# Mutating a nanobody against a cyclic nucleotide-binding domain-containing protein

The target is a cyclic nucleotide-binding domain-containing protein from Hymenobacteraceae.

Target sequence: MNPKYEFLKTVKPFNLLPDEVLQGIAELLEEVHYPKEQILYLQNESKLRGVDLIVQGEYEVFFYDSEQNKRLAATYGGGYCYGGTSILLNRRRSFRTVICRKGTLVYTLHRKEFLALCRTYEAFLHYFTAEYGRRMLNEEYATL

Starting nanobody, numbered sequentially rather than by an antibody scheme: EVQLVESGGGLVQAGGSLRLSCVASGISIENNIMAWYRQPPGNERDWVATIMDDMTAYADSVKGRFTVSRDNAKNTLYLQMNSLEPEDTATYYCWDMSNNIWGQGTLVTVSS

Structure prediction before any mutation:
Amino acid sequence: MNPKYEFLKTVKPFNLLPDEVLQGIAELLEEVHYPKEQILYLQNESKLRGVDLIVQGEYEVFFYDSEQNKRLAATYGGGYCYGGTSILLNRRRSFRTVICRKGTLVYTLHRKEFLALCRTYEAFLHYFTAEYGRRMLNEEYATL
Amino acid sequence: EVQLVESGGGLVQAGGSLRLSCVASGISIENNIMAWYRQPPGNERDWVATIMDDMTAYADSVKGRFTVSRDNAKNTLYLQMNSLEPEDTATYYCWDMSNNIWGQGTLVTVSS
């Protein structure tokens, strides 16, 4: 079996899509390996090219608030889809600084392909808009 | 000043219909992701529907009964609500998700 396809069946909201669609998406995934700890995205500077599906490793996500205080937003591991809400809302620059840990492996789905899924499948549009709404209404955005 | 103003709420009998409007000023909603939320009395604000370009998504509880749409020339978001049930009683809010701007809400009361 295609390992990218098998991985997609474990990642929300991809796991809600038909198997034939997942096989097609697997062919579009770009494999990216980060052998060393490094900064992937800088707050207010970096452009997200797509969503990153973390296969192994870890993203540490933080931001500097308006008073320049460093705030830890989250830590994400394998199975997480990073960046979907930012791309959906057409954010050209990252709201966060992201550092990956040594040996991080991701599958990246490029921006246009991700947006096409959101325009085709209700489950994608629902998942990312509901996730954003939950954060904004329940102040999870501010507690990190 | 940027505003979203909802209207069209009111008292309606179960089985009836209402059309809510959300008029935006100070911004264009044409390319934005827009949503309707509702807050039943004594409860949290819940998602109802989202529109992105021509794509729409609906909460299971309203699917088949509610339709979200927009008229870009009028800078207005709509929610057509059919086959209304008492459980649809809530304050309905328009949300520009792209800009994170909420309206003030319009009350819908559905009587049995």

All structures and binding effects here are predictions from computer-built interfaces, not measurements.

## 1. Alanine 57 to valine

Ala57, in the nanobody's CDR2 loop, rests against the target's Glu122 and Leu125. Valine is predicted to strengthen binding, and this variant becomes the baseline.

Val57 keeps both neighbors and reaches the target's His126, so it probably fills the space better. Other contacts shift too, with the nanobody's Trp47 gaining partners and Trp95 losing some.

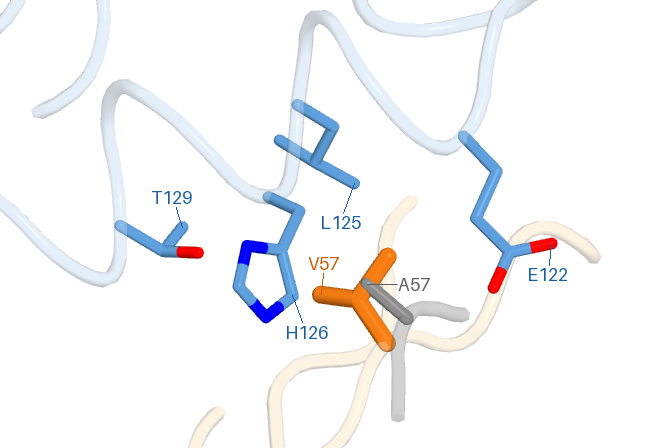
Alanine 57 (gray) to valine (orange), with target residues Glu122, Leu125, His126 and Thr129 in blue. The close-ups each come from a single predicted structure, whose polar contacts are dashed; a bond that most other predictions lack is treated as absent in the text.

## 2. Isoleucine 33 to asparagine

In CDR1, Ile33 touches the target's Leu88. The asparagine variant ranks far worse and is dropped.

The model cannot place this nanobody reliably, so its contacts are unknown. A polar amide is plausibly a poor partner for leucine's hydrocarbon surface.

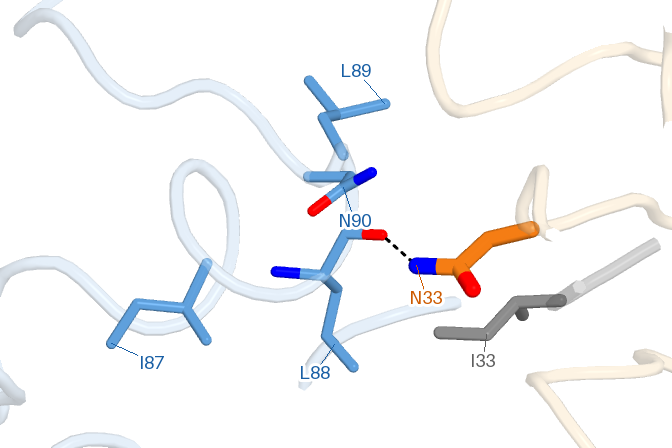
Isoleucine 33 to asparagine, with target residues Ile87, Leu88, Leu89 and Asn90.

## 3. Methionine 55 to alanine

Met55 of CDR2 lies across the target's Thr120, Tyr121, Glu122 and Leu125. Trimming it to alanine leaves predicted binding about the same, and the baseline keeps methionine.

Ala55 touches only the target's Arg119. New contacts from the nanobody's Trp95 and Met97 may offset the loss.

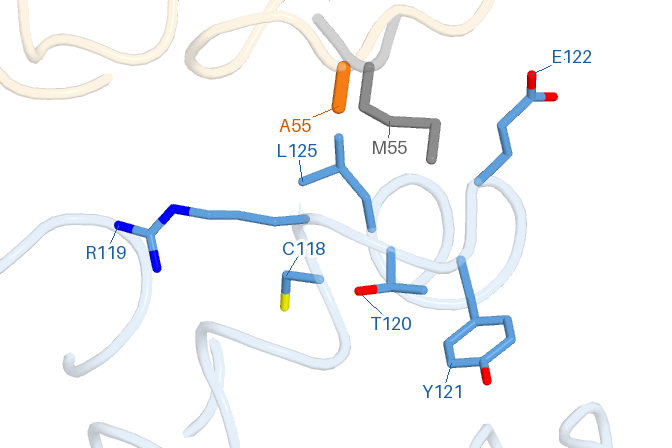
Methionine 55 to alanine, with target residues Cys118 through Glu122 and Leu125.

## 4. Methionine 52 to tyrosine

Met52, also in CDR2, meets a helical patch of the target formed by Leu115, Cys118, Arg119 and Leu125. With tyrosine the modelled interaction gets much stronger, and the mutation joins Val57 in the baseline.

Tyr52 trades Leu115 for the target's Leu88, keeps the other partners and forms a hydrogen bond to Arg119. Its broad, rigid ring likely suits the leucines, while its hydroxyl can tolerate the patch's polar edge. The nanobody's Trp95 and Met97 also regain contacts.

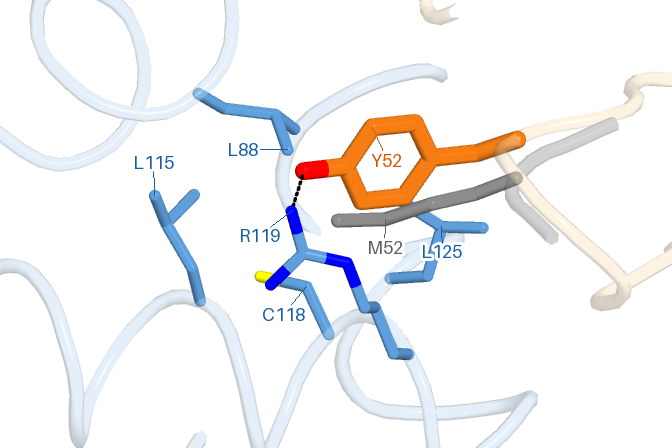
Methionine 52 to tyrosine, with target residues Leu88, Leu115, Cys118, Arg119 and Leu125.

## 5. Aspartate 53 to glutamate

Asp53 in CDR2 forms a salt bridge with the target's Arg119. The longer glutamate ranks about level and is not adopted.

Glu53 still leans on Arg119 but loses the bridge, which suggests that this exact pairing is dispensable, at least while the side chain stays acidic.

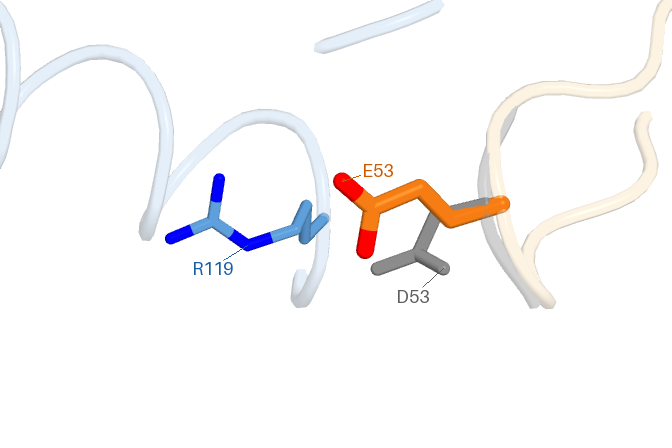
Aspartate 53 to glutamate, beside the target's Arg119.

## 6. Methionine 55 to alanine, alongside Tyr52

In the baseline with Tyr52, the nanobody's Met55 still covers the target's Thr120, Tyr121, Glu122 and Leu125. This time alanine is predicted to weaken binding, so methionine stays.

Ala55 again reaches only the target's Arg119, but nothing is gained elsewhere. The Trp95 and Met97 contacts that may have compensated earlier are already present, which could expose the cost of the shorter side chain.

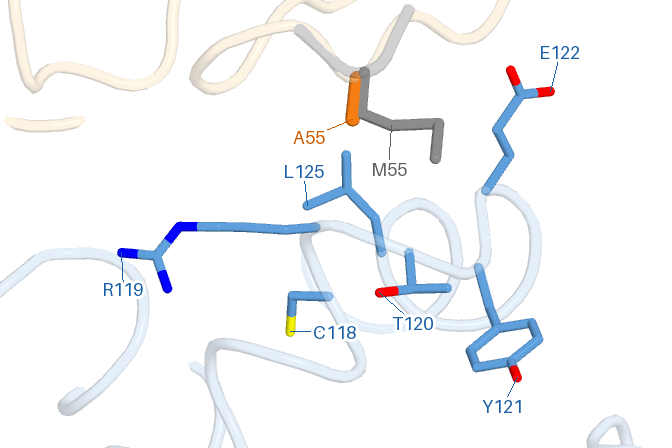
Methionine 55 to alanine, near target residues Cys118 through Glu122 and Leu125.

## 7. Methionine 97 to valine

Met97 extends from CDR3 to Thr129 and Tyr132 on a target helix. Valine ranks far lower, leaving the baseline unchanged.

Val97 holds on to Tyr132 but loses Thr129. Both side chains are nonpolar, so methionine's reach and flexibility are the likely difference.

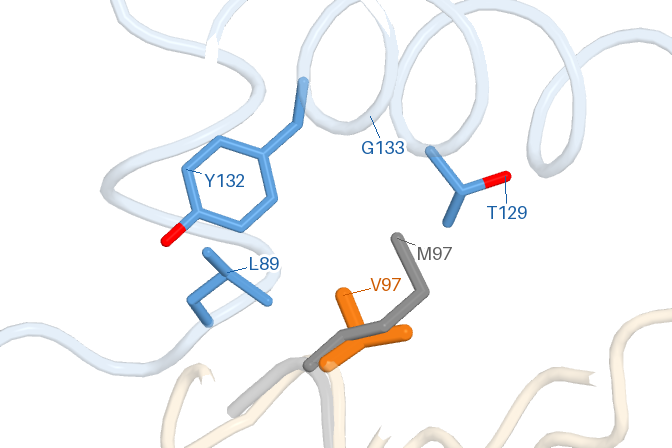
Methionine 97 to valine, with target residues Leu89, Thr129, Tyr132 and Gly133.

## 8. Asparagine 100 to methionine

Asn100 in CDR3 only grazes the target's Tyr132 and Met136. Methionine makes the modelled interaction much weaker and is discarded.

Met100 settles against the target's Arg91 and Tyr132, so the contacts do not explain the drop. Touching the target more closely does not guarantee a better prediction.

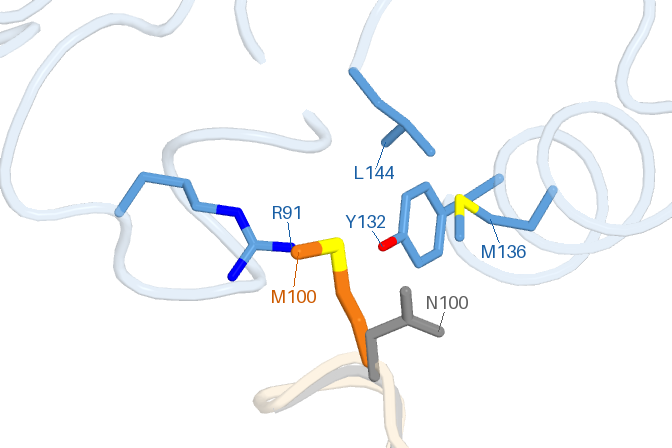
Asparagine 100 to methionine, with target residues Arg91, Tyr132, Met136 and Leu144.

## 9. Aspartate 53 to arginine

This mutation reverses the charge of the nanobody's Asp53, the salt-bridge partner of the target's Arg119. Predicted binding weakens sharply, and aspartate remains.

Arg53 sits against Arg119, bringing positive charges together. Since glutamate loses the bridge at no clear cost, repulsion is the likelier cause.

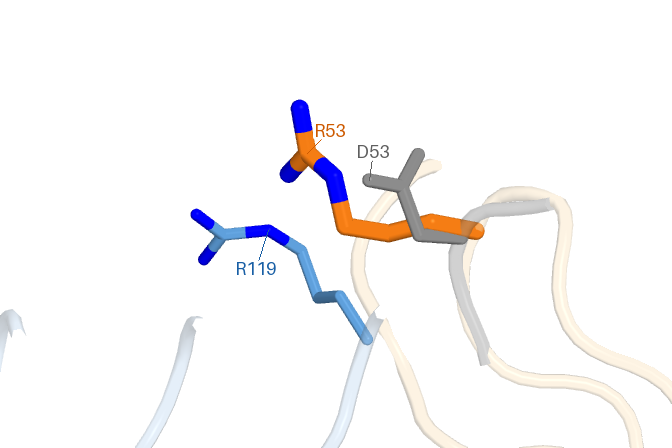
Aspartate 53 to arginine, beside the target's Arg119.

## 10. Isoleucine 33 to lysine

In the current baseline, Ile33 contacts the target's Leu88 and Thr129. The lysine variant ranks far lower and is set aside.

As with asparagine, no dependable binding arrangement emerges. Burying a charged group against leucine is probably costly.

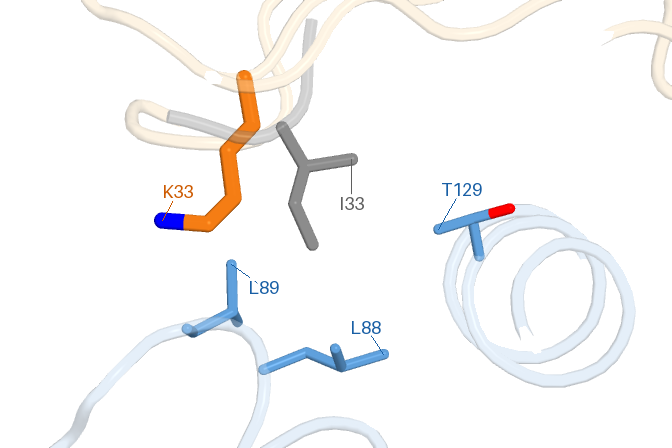
Isoleucine 33 to lysine, with target residues Leu88, Leu89 and Thr129.

## 11. Tyrosine 58 to threonine

Tyr58 in CDR2 just brushes the target's Glu122. Threonine makes little difference to the ranking, so the baseline stands.

Thr58 has the same marginal contact, suggesting that the ring contributes little to this interface.

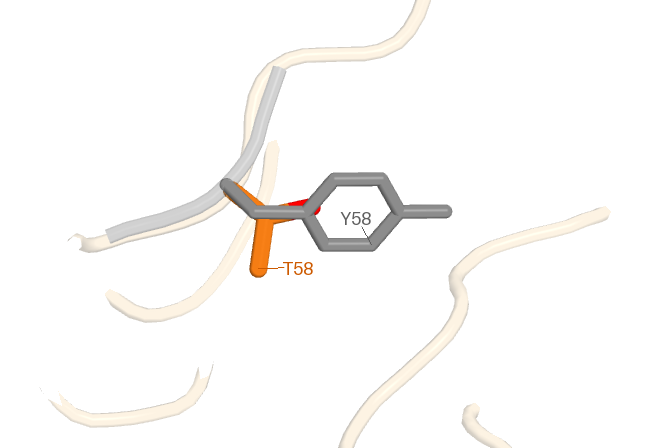
Tyrosine 58 to threonine, with no target residue near enough to draw.

## 12. Threonine 50 to tyrosine

Thr50 in CDR2 sits against the target's Thr129. With tyrosine, the modelled interaction is essentially unchanged, and threonine is retained.

Tyr50 keeps Thr129 and adds the target's His126, while the nanobody's Val57 regains the target's Leu125. There seems to be room for a ring here, but no clear reward.

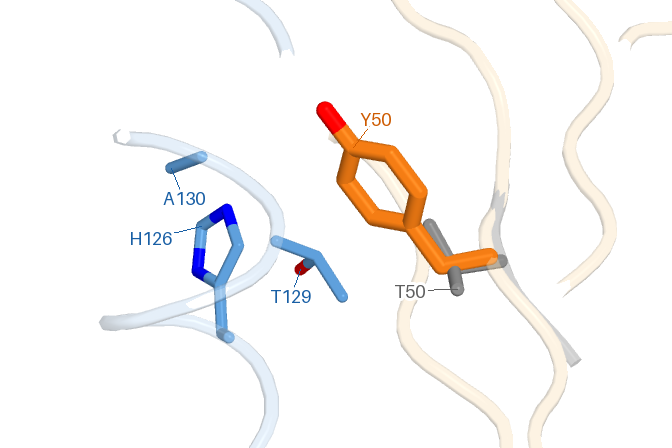
Threonine 50 to tyrosine, with target residues His126, Thr129 and Ala130.

## 13. Isoleucine 33 to valine

Valine removes one carbon from the nanobody's Ile33, which touches the target's Leu88 and Thr129. The variant ranks higher and becomes the baseline, carrying Tyr52 and Val57 with it.

Val33 keeps Leu88 and exchanges Thr129 for the target's Leu89. The nanobody's Met97 also gains a backbone hydrogen bond to the target's Arg91. A smaller side chain that is still nonpolar may let this region seat more snugly.

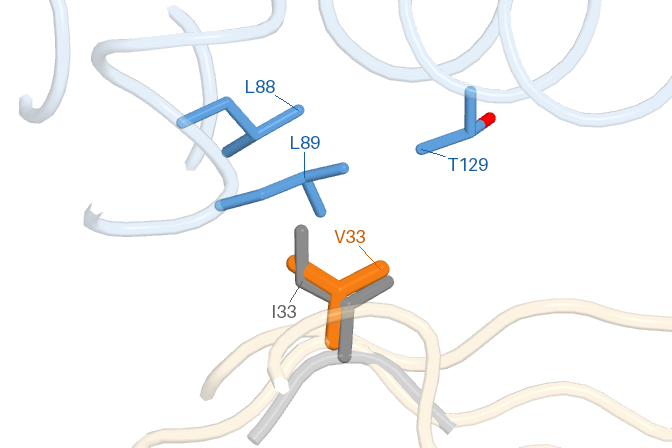
Isoleucine 33 to valine, with target residues Leu88, Leu89 and Thr129.

## 14. Tyrosine 52 to leucine

The nanobody's Tyr52 spans the target's Leu88, Cys118, Arg119 and Leu125, now without its earlier hydrogen bond. Leucine is predicted to weaken binding greatly and is not kept.

Leu52 retains all of these but Leu88. The nanobody's Val33 and Trp95 lose contacts too, and gains elsewhere, including a salt bridge from its Lys63 to the target's Glu122, apparently cannot compensate. Leucine may be too short to cover the patch.

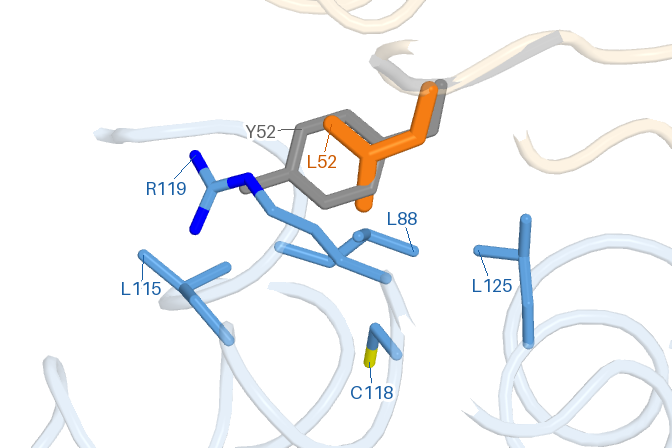
Tyrosine 52 to leucine, with target residues Leu88, Leu115, Cys118, Arg119 and Leu125.

## 15. Serine 98 to isoleucine

Ser98 in CDR3 makes a backbone hydrogen bond to Arg91 in a target loop. Isoleucine ranks worse, so serine stays.

Ile98 preserves that bond and adds contact with the target's Leu89. Next door, the backbone hydrogen bond of Met97 switches from Arg91 to the target's Tyr132, hinting that the extra bulk nudges CDR3 into a less favorable position.

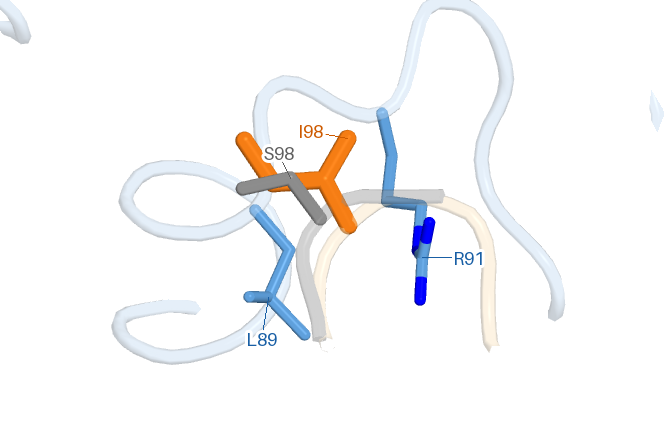
Serine 98 to isoleucine, with target residues Leu89 and Arg91.

## 16. Tyrosine 52 to isoleucine

Here isoleucine replaces the nanobody's Tyr52 against the target's Leu88, Cys118, Arg119 and Leu125. The modelled interaction gets far weaker, and tyrosine stays.

Ile52 touches only Leu88, and contacts rearrange elsewhere, including new salt bridges. Leucine and isoleucine each cover only part of the patch, so tyrosine's advantage probably lies in spanning it.

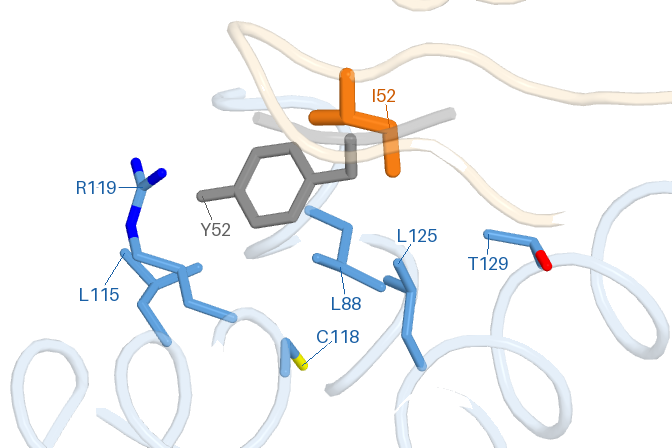
Tyrosine 52 to isoleucine, with target residues Leu88, Leu115, Cys118, Arg119, Leu125 and Thr129.

## The final design and what the predictions favor

The best design combines alanine 57 to valine, methionine 52 to tyrosine and isoleucine 33 to valine. It ranks far better than the starting nanobody, and its interface is modelled with confidence.

Final sequence: EVQLVESGGGLVQAGGSLRLSCVASGISIENNVMAWYRQPPGNERDWVATIYDDMTVYADSVKGRFTVSRDNAKNTLYLQMNSLEPEDTATYYCWDMSNNIWGQGTLVTVSS

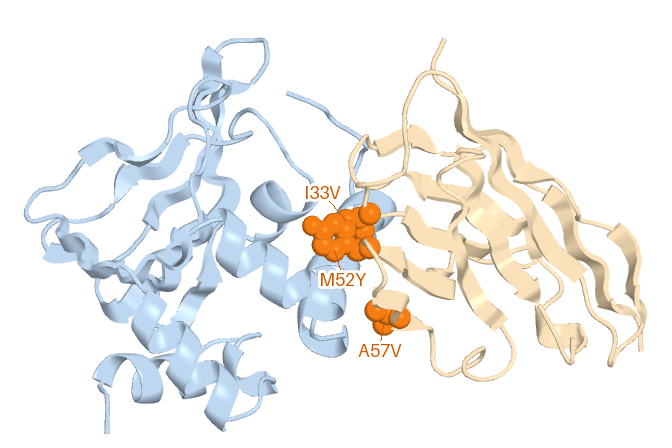
The final complex, with the target in pale blue, the nanobody in pale orange and the mutated side chains as orange spheres.

The predictions favor well-fitted, largely nonpolar side chains against the target's helices. On the nanobody, that means tyrosine at 52, reaching from the target's Leu88 to its Cys118, Arg119 and Leu125, and compact valines at 33 and 57. Long methionines are preferred at 97 and, once Tyr52 is present, at 55. The nanobody's Tyr37, Arg45, Trp47, Trp95 and Trp102 also line the interface, though no variant tests them.

Among the nanobody's polar positions, the models favor an acid at 53 facing the target's Arg119, serine at 98 and asparagine at 100, while 50 and 58 tolerate the swaps tried. They argue against polar or charged residues at 33, aliphatic replacements for the ring at 52, a positive charge at 53, shortening 55 or 97, and added hydrophobic bulk at 98 or 100.